An aspartate sits on a strand of 6-carboxy-5,6,7,8-tetrahydropterin synthase from Alphaproteobacteria, the lone acidic residue in a site rich in histidines. This enzyme is our target, and the binder is a 63-residue miniprotein. Every structure and outcome here is predicted, not measured.

Target: MLIYKDFTFDSAHVLEGYDKTHPYGRVHGHSFRARVWIKGNPESKNSMITDLGFIDKECENVKVLLDHNTLNNVDGLTNPTLEGLCIFIWKKLIIKFSDLNKIEVHRDQSGEGCIYHGPEKN

Starting binder: ETRLERLLREVRDNPELYRFLVHWQDYYNRNGRPYVKDPDGREVPLEEFLADVIASFKEGPRR

Modelled complex:
Amino acid sequence: MLIYKDFTFDSAHVLEGYDKTHPYGRVHGHSFRARVWIKGNPESKNSMITDLGFIDKECENVKVLLDHNTLNNVDGLTNPTLEGLCIFIWKKLIIKFSDLNKIEVHRDQSGEGCIYHGPEKN
Amino acid sequence: ETRLERLLREVRDNPELYRFLVHWQDYYNRNGRPYVKDPDGREVPLEEFLADVIASFKEGPRR
């Protein structure tokens, strides 16, 4: 069973690898929606980790790092792309949720998004 | 009328950009923060920062 929680953030960024003569090398602002998926165990009636309130609290801790901020200044966000945001959010939340399933980051107005299932397992 | 108010009028037909600008302006105003840290880590006035965001969208609307 999968449980999910959404949170939004409005952030500015420039994409890495472009100089300021390129439009991507100048500042852009976007509204993002993240969706955090956690694998629930319906047989575990005492799992506090699958509590939506706890999930919401940890999502808020990530949101405050991103929301109304310029992403290029966020420590640990190497490339402030949809992909980079997915990886960043994963790295923050996997510490709190060992059953973290996937991270989505969307720009709903443009219909674009990224889904990250975590690092490949060996 | 402020420079930002004029610029907001110019982009009202772009709902995503308009929403972003209004939400950032409201957030910074409510928190008493007249400056934004830009991508280079420098503190710039909110109005100047948002004007740069608008200018960038007019030149290259997507990434």
């Amino acid at each position: 069973m999968l449980i999910y929680k959404d949170f939004t953030f409005d952030s500015a960024h420039v994409l890495e690898g472009y100089d300021k003569t390129h439009p991507y090398g100048r500042v852009h602002g976007h509204s993002f929606r993240a969706r955090v998926w956690i694998k629930g165990n319906p047989e575990s009636k005492n799992s506090m980790i699958t509590d939506l309130g706890f999930i919401d609290k940890e999502c808020e801790n990530v949101k405050v790092l991103l929301d109304h901020n310029t992403l290029n200044n966020v420590d640990g966000l190497t490339n402030p792309t949809l992909e980079g945001l997915c990886i960043f959010i994963w790295k923050k939340l996997i510490i709190k949720f060992s059953d973290l399933n996937k991270i989505e980051v969307h720009r709903d107005q443009s219909g674009e998004g990224c889904i990250y299932h975590g690092p490949e397992k060996n | 009328e402020t420079r930002l108010e004029r610029l907001l009028r110019e982009v009202r037909d772009n709902p995503e950009l308009y929403r972003f600008l209004v939400h950032w302006q409201d957030y910074y105003n409510r928190n008493g923060r007249p400056y934004v840290k830009d991508p280079d880590g420098r503190e710039v006035p909110l109005e100047e920062f948002l004007a740069d965001v608008i200018a960038s969208f007019k030149e290259g609307p997507r990434r």

The binder's second helix lies across that aspartate, the target's Asp10, and its third meets the target's Arg26, Val27 and His28. Each variant replaces binder residues in the parent, the best design so far, and its replacements carry forward only if it becomes the new parent.

Q: Is predicted binding gained or reduced with tyrosine in place of Arg19 and alanine in place of Pro39?

A: Greatly reduced, with no reliable pose. In the parent, Arg19 pairs with the target's Asp10 and hydrogen-bonds to its Ser31, while Pro39 nestles among target residues Val14, Val27, Thr70 and Asn72. Either loss could matter.

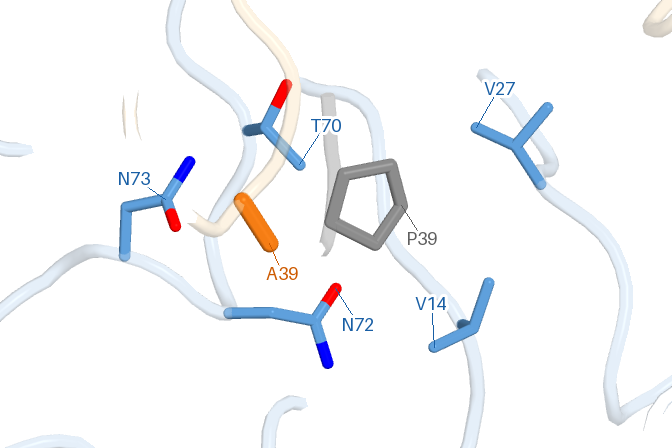
Alanine (orange) in place of Pro39 (gray), laid onto the parent's pose, with target Val14, Val27, Thr70 and Asn72 (blue). Throughout, dashed lines are the polar contacts of just the one model drawn; the text follows the consensus of the predictions, so the two can differ.

Q: Do arginine in place of Tyr27 and glutamate in place of Arg62 tend to improve or spoil binding?

A: They are predicted to spoil it badly. Tyr27 rests against the target's His68, whereas Arg62 only grazes its Tyr24. Lost aromatic packing is a plausible cause, but the variant cannot be placed confidently.

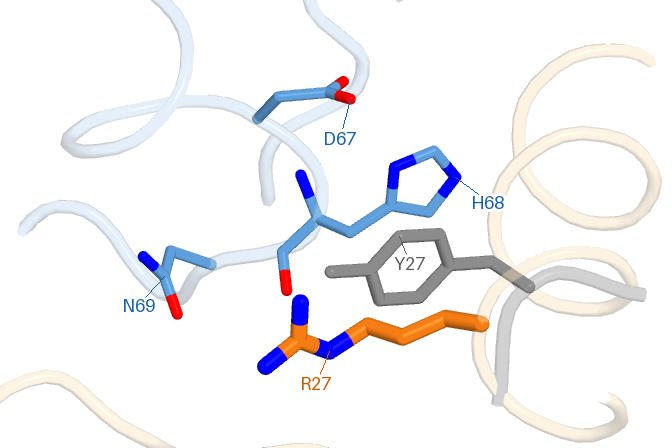
Arginine in place of Tyr27, on the parent's pose, with target Asp67, His68 and Asn69.

Q: Are arginine in place of His23 and histidine in place of Phe57 favourable or unfavourable?

A: Favourable, by prediction, and this becomes the parent. Arg23 turns a hydrogen bond with the target's Asp10 into a salt bridge and reaches its Ser31, taking over both jobs from binder Arg19. Unlike the phenylalanine, His57 holds steadily against the target's His28, and its polar ring bonds to the backbone of target Gly29. Either replacement may supply the gain.

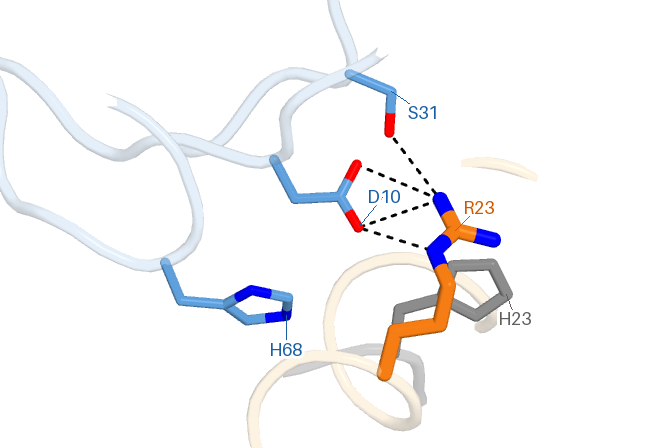
Arginine in place of His23, with target Asp10, Ser31 and His68.

Q: Would tyrosine in place of Trp24 and glutamine in place of Arg63 be expected to raise or lower binding?

A: Lower it sharply, most likely; no trustworthy pose emerges. Trp24 spans the target's Asp10, Ser11, Ala12, His68 and Asn69, which a smaller ring may cover poorly. Arg63's backbone bond to target His30 may also suffer.

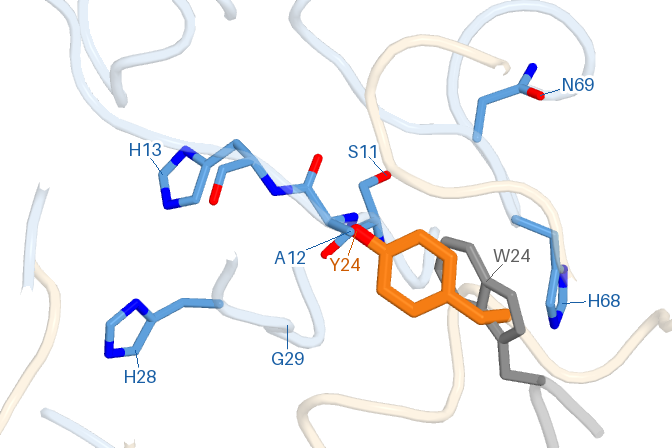
Tyrosine in place of Trp24, on the parent's pose, with target Ser11, Ala12, His68 and Asn69.

Q: Do glutamine in place of Gly60 and alanine in place of Pro61 make the association less stable?

A: No, computed stability is about the same. Gln60 meets the target's Tyr24 and hydrogen-bonds to its His28, while Ala61 gives up proline's packing against target Pro23 and Tyr24. Perhaps these effects cancel.

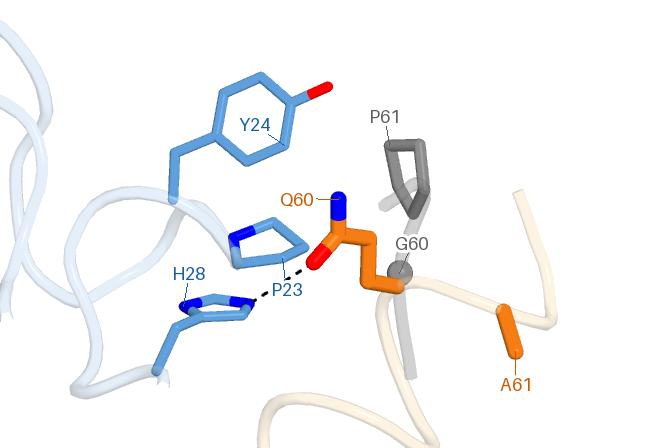
Glutamine in place of Gly60 and alanine in place of Pro61, with target Pro23, Tyr24 and His28.

Q: Is binding enhanced by arginine in place of Phe20 and tyrosine in place of Ser56?

A: No, predicted binding is much diminished, and the pose is uncertain. Phe20 covers the target's Asp10, Ser11, Gly29 and His30, and little Ser56 bonds to the backbone of its Val27. Losing a flat ring or crowding a close approach could each be responsible.

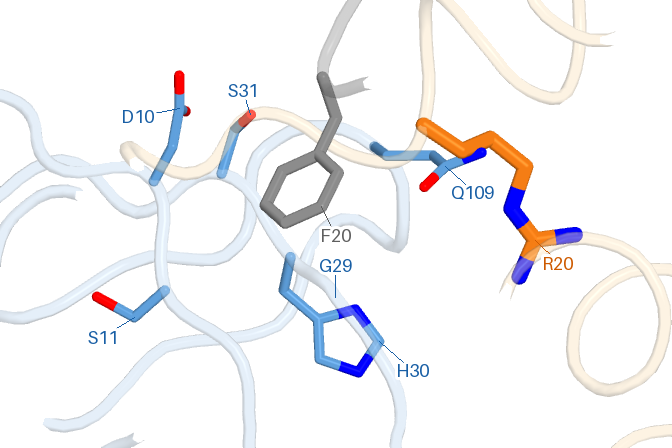
Arginine in place of Phe20, on the parent's pose, with target Asp10, Ser11, Gly29 and His30.

Q: Is binding gained or reduced with histidine in place of Val36 and threonine in place of His57?

A: Heavily reduced, as modelled. His36 gains a hydrogen bond to the target's Thr70, but the shorter Thr57 loses its His28 and Gly29. The binder's Phe20 and Trp24 also shed some packing, suggesting that the disturbance spreads.

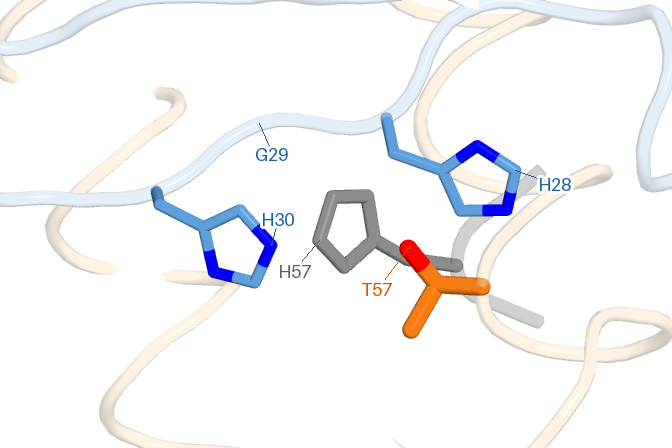
Threonine in place of His57, with target His28, Gly29 and His30.

Q: Do serine in place of Pro39 and tryptophan in place of Glu59 tend to improve or spoil predicted binding?

A: They seem to do neither. Ser39 keeps the target's Val14 and Asn72 but releases its Val27 and Thr70, and Trp59 forfeits a salt bridge to target Arg26. The contacts do not explain why this costs so little.

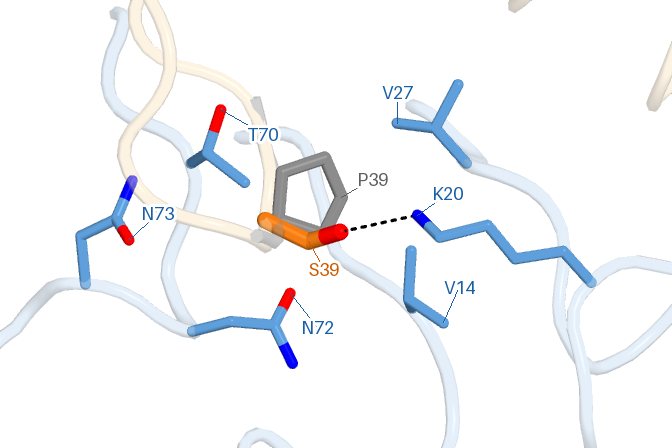
Serine in place of Pro39, with target Val14, Val27, Thr70 and Asn72.

Q: Are glutamate in place of Asp52 and alanine in place of Pro61 favourable or unfavourable?

A: Favourable in the prediction, making this the parent. Asp52 merely brushes the target's Val27; glutamate, one carbon longer, packs there and forms a salt bridge with its Arg26. Ala61 keeps target Pro23 and trades target Tyr24 for His28. Elsewhere, binder Val53 reaches that histidine too, and binder Arg63 gains a backbone bond to target His13. Neither replacement can claim sole credit.

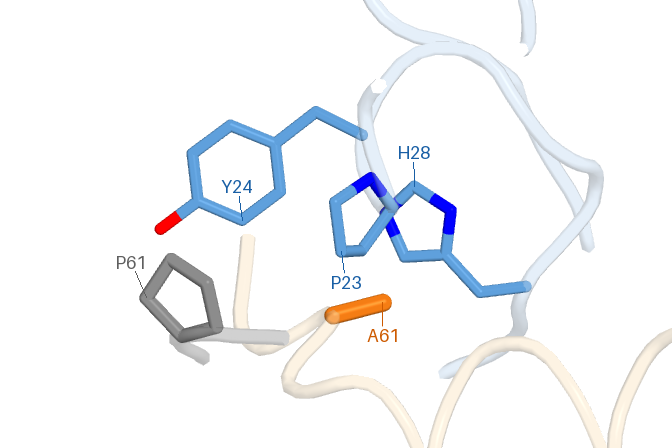
Alanine in place of Pro61, the old binder laid onto the new pose, with target Pro23, Tyr24 and His28.

Q: In this parent, would tyrosine in place of Trp24 and glutamine in place of Arg63 be expected to raise or lower binding?

A: Lower it sharply again, most likely, with no dependable pose. Trp24 covers the same patch as before, while Arg63 now touches the target's Tyr24 and bonds through its backbone to target His13 and Arg107. The two effects remain entangled.

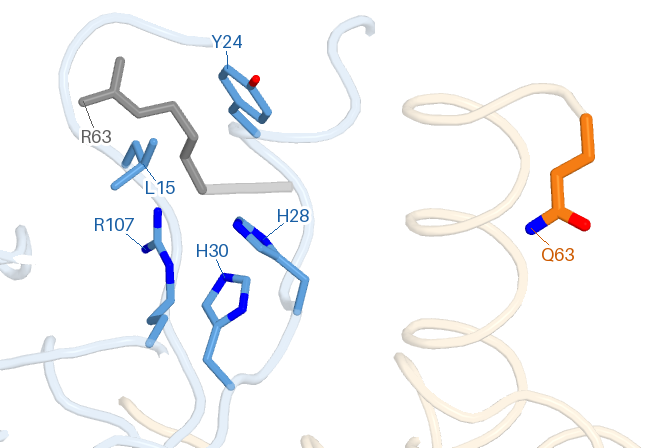
Glutamine in place of Arg63, on the parent's pose, with target Tyr24, His30 and Arg107.

Q: Do tyrosine in place of Phe20 and methionine in place of Glu59 make the association less stable?

A: No, modelled stability is much the same. Tyr20 preserves most of the ring's packing and hydrogen-bonds to the backbone of target Ser11. Met59 lies against the target's Pro23 and Arg26 without the salt bridge, which again looks dispensable.

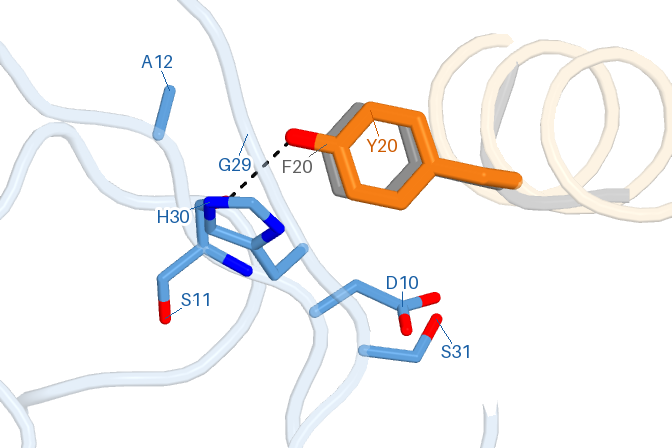
Tyrosine in place of Phe20, with target Asp10, Ser11, Gly29 and His30.

Q: Is binding enhanced by lysine in place of Glu59 and glutamate in place of Arg63?

A: No, predicted binding is diminished. Lys59 brings a positive charge beside the target's Arg26, probably repelling it. Glu63 touches target Leu15 but abandons arginine's contacts, and binder Val53 slips off target His28.

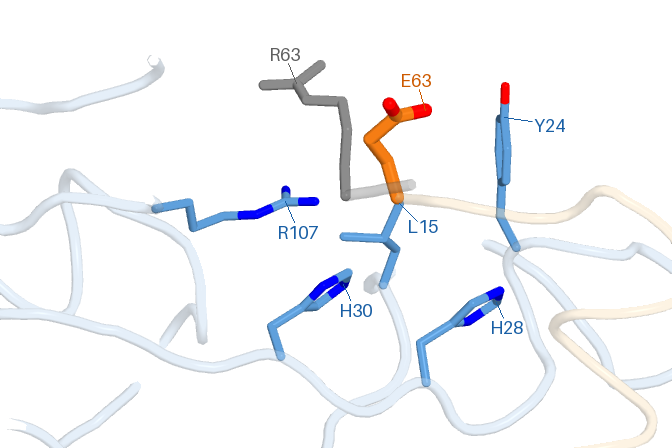
Glutamate in place of Arg63, with target Leu15, Tyr24 and Arg107.

Q: Is binding gained or reduced with aspartate in place of Asn14 and arginine in place of Lys37?

A: Neither; computed binding is essentially unchanged. Position 14 has no lasting target contact either way. Arg37, like lysine, leans on the target's Asn73 and bonds through its own backbone to target Thr70.

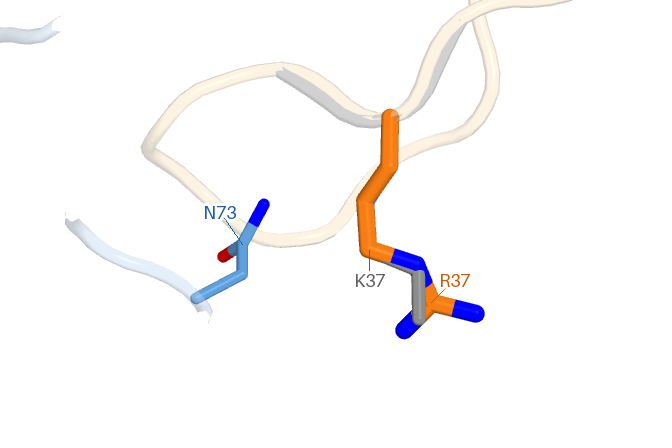
Arginine in place of Lys37, with target Asn73.

Q: Do leucine in place of Glu16 and asparagine in place of Arg23 tend to improve or spoil binding?

A: They are predicted to spoil it severely, leaving no convincing pose. Short, neutral asparagine cannot reproduce Arg23's salt bridge with the target's Asp10. That seems a likely cause, although Glu16's packing against target Gln109 may also count.

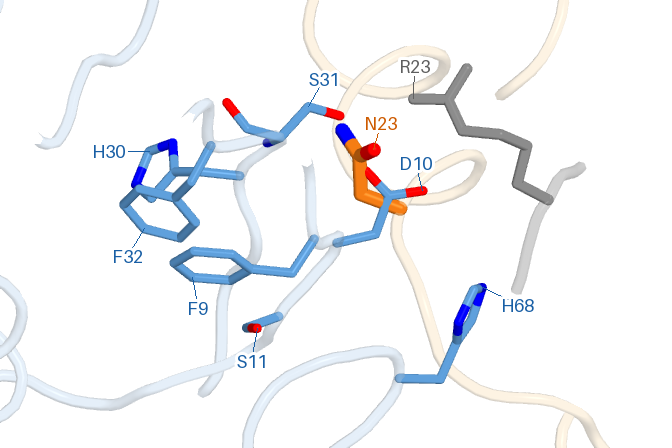
Asparagine in place of Arg23, on the parent's pose, with target Asp10, Ser31 and His68.

Q: Are arginine in place of Lys37 and tryptophan in place of Arg63 favourable or unfavourable?

A: Strongly unfavourable, by prediction, and the binder's placement is unclear. Arg37 is tolerated alongside Asp14, so suspicion falls on Trp63, whose bulk may disrupt the tail's backbone bonds to the target's His13 and Arg107.

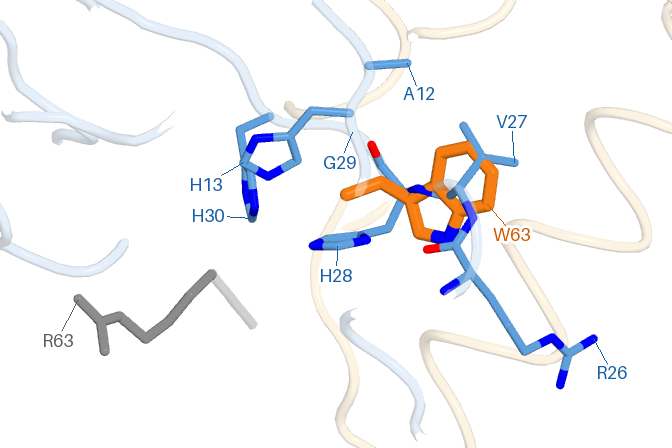
Tryptophan in place of Arg63, on the parent's pose, with target His13, His28 and His30.

Q: Would asparagine in place of Gly60 and lysine in place of Arg63 be expected to raise or lower binding?

A: Lower it, most likely. Asn60 settles against the target's Pro23, but Lys63 finds no steady partner, and the binder's Val53 and Ala61 lose packing. Positive charge alone may not suffice at 63, or the tail may need glycine's flexibility.

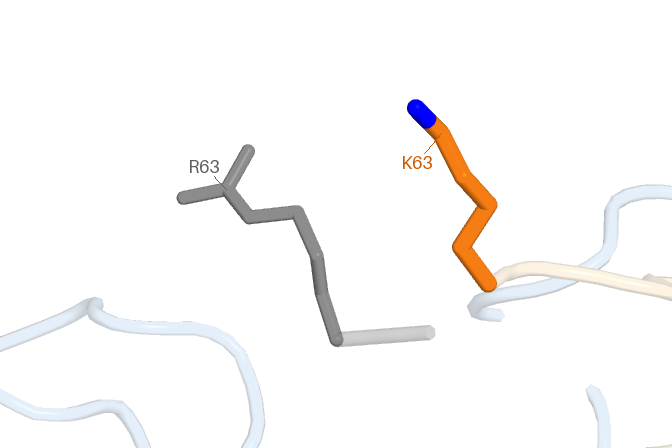
Lysine in place of Arg63, the old binder laid onto the new pose, with no target residues drawn.

Q: Do leucine in place of Asp40 and phenylalanine in place of Ala61 make the association less stable?

A: Yes, far less stable as modelled, with no assured pose. Leucine cannot keep Asp40's salt bridge to the target's Lys20, and phenylalanine may be too large where alanine meets target Pro23 and His28.

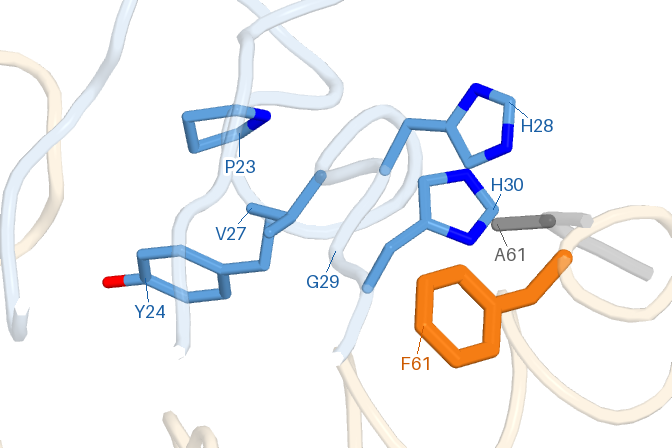
Phenylalanine in place of Ala61, with target Pro23, Tyr24 and His28.

The best design carries arginine in place of His23, glutamate in place of Asp52, histidine in place of Phe57 and alanine in place of Pro61. It is predicted to bind far better than the start, with moderate confidence in its interface.

Final binder: ETRLERLLREVRDNPELYRFLVRWQDYYNRNGRPYVKDPDGREVPLEEFLAEVIASHKEGARR

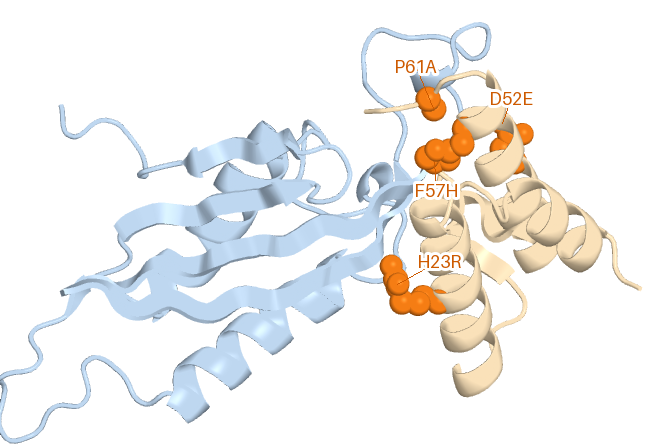
The final complex, target pale blue and binder pale orange, with side chains that differ from the start as orange spheres.

So what does this target want? Because replacements come in pairs, each preference is an inference. On the binder's second helix, the predictions favour arginine at 23 facing target Asp10, flanked by phenylalanine or tyrosine at 20, tryptophan at 24 and tyrosine at 27. On the third, they favour glutamate at 52 for target Arg26, with serine at 56 and histidine at 57 bonding to the target's backbone. In the loops, they favour aspartate at 40 for target Lys20, a small residue at 61 and arginine at 63.

The predictions argue against arginine at the aromatic positions 20 and 27, smaller side chains at 23, 24 or 57, bulk at 56 or 61, and exchanging Arg63. Position 59 tolerates neutral residues, but a positive charge there, beside the target's Arg26, looks best avoided.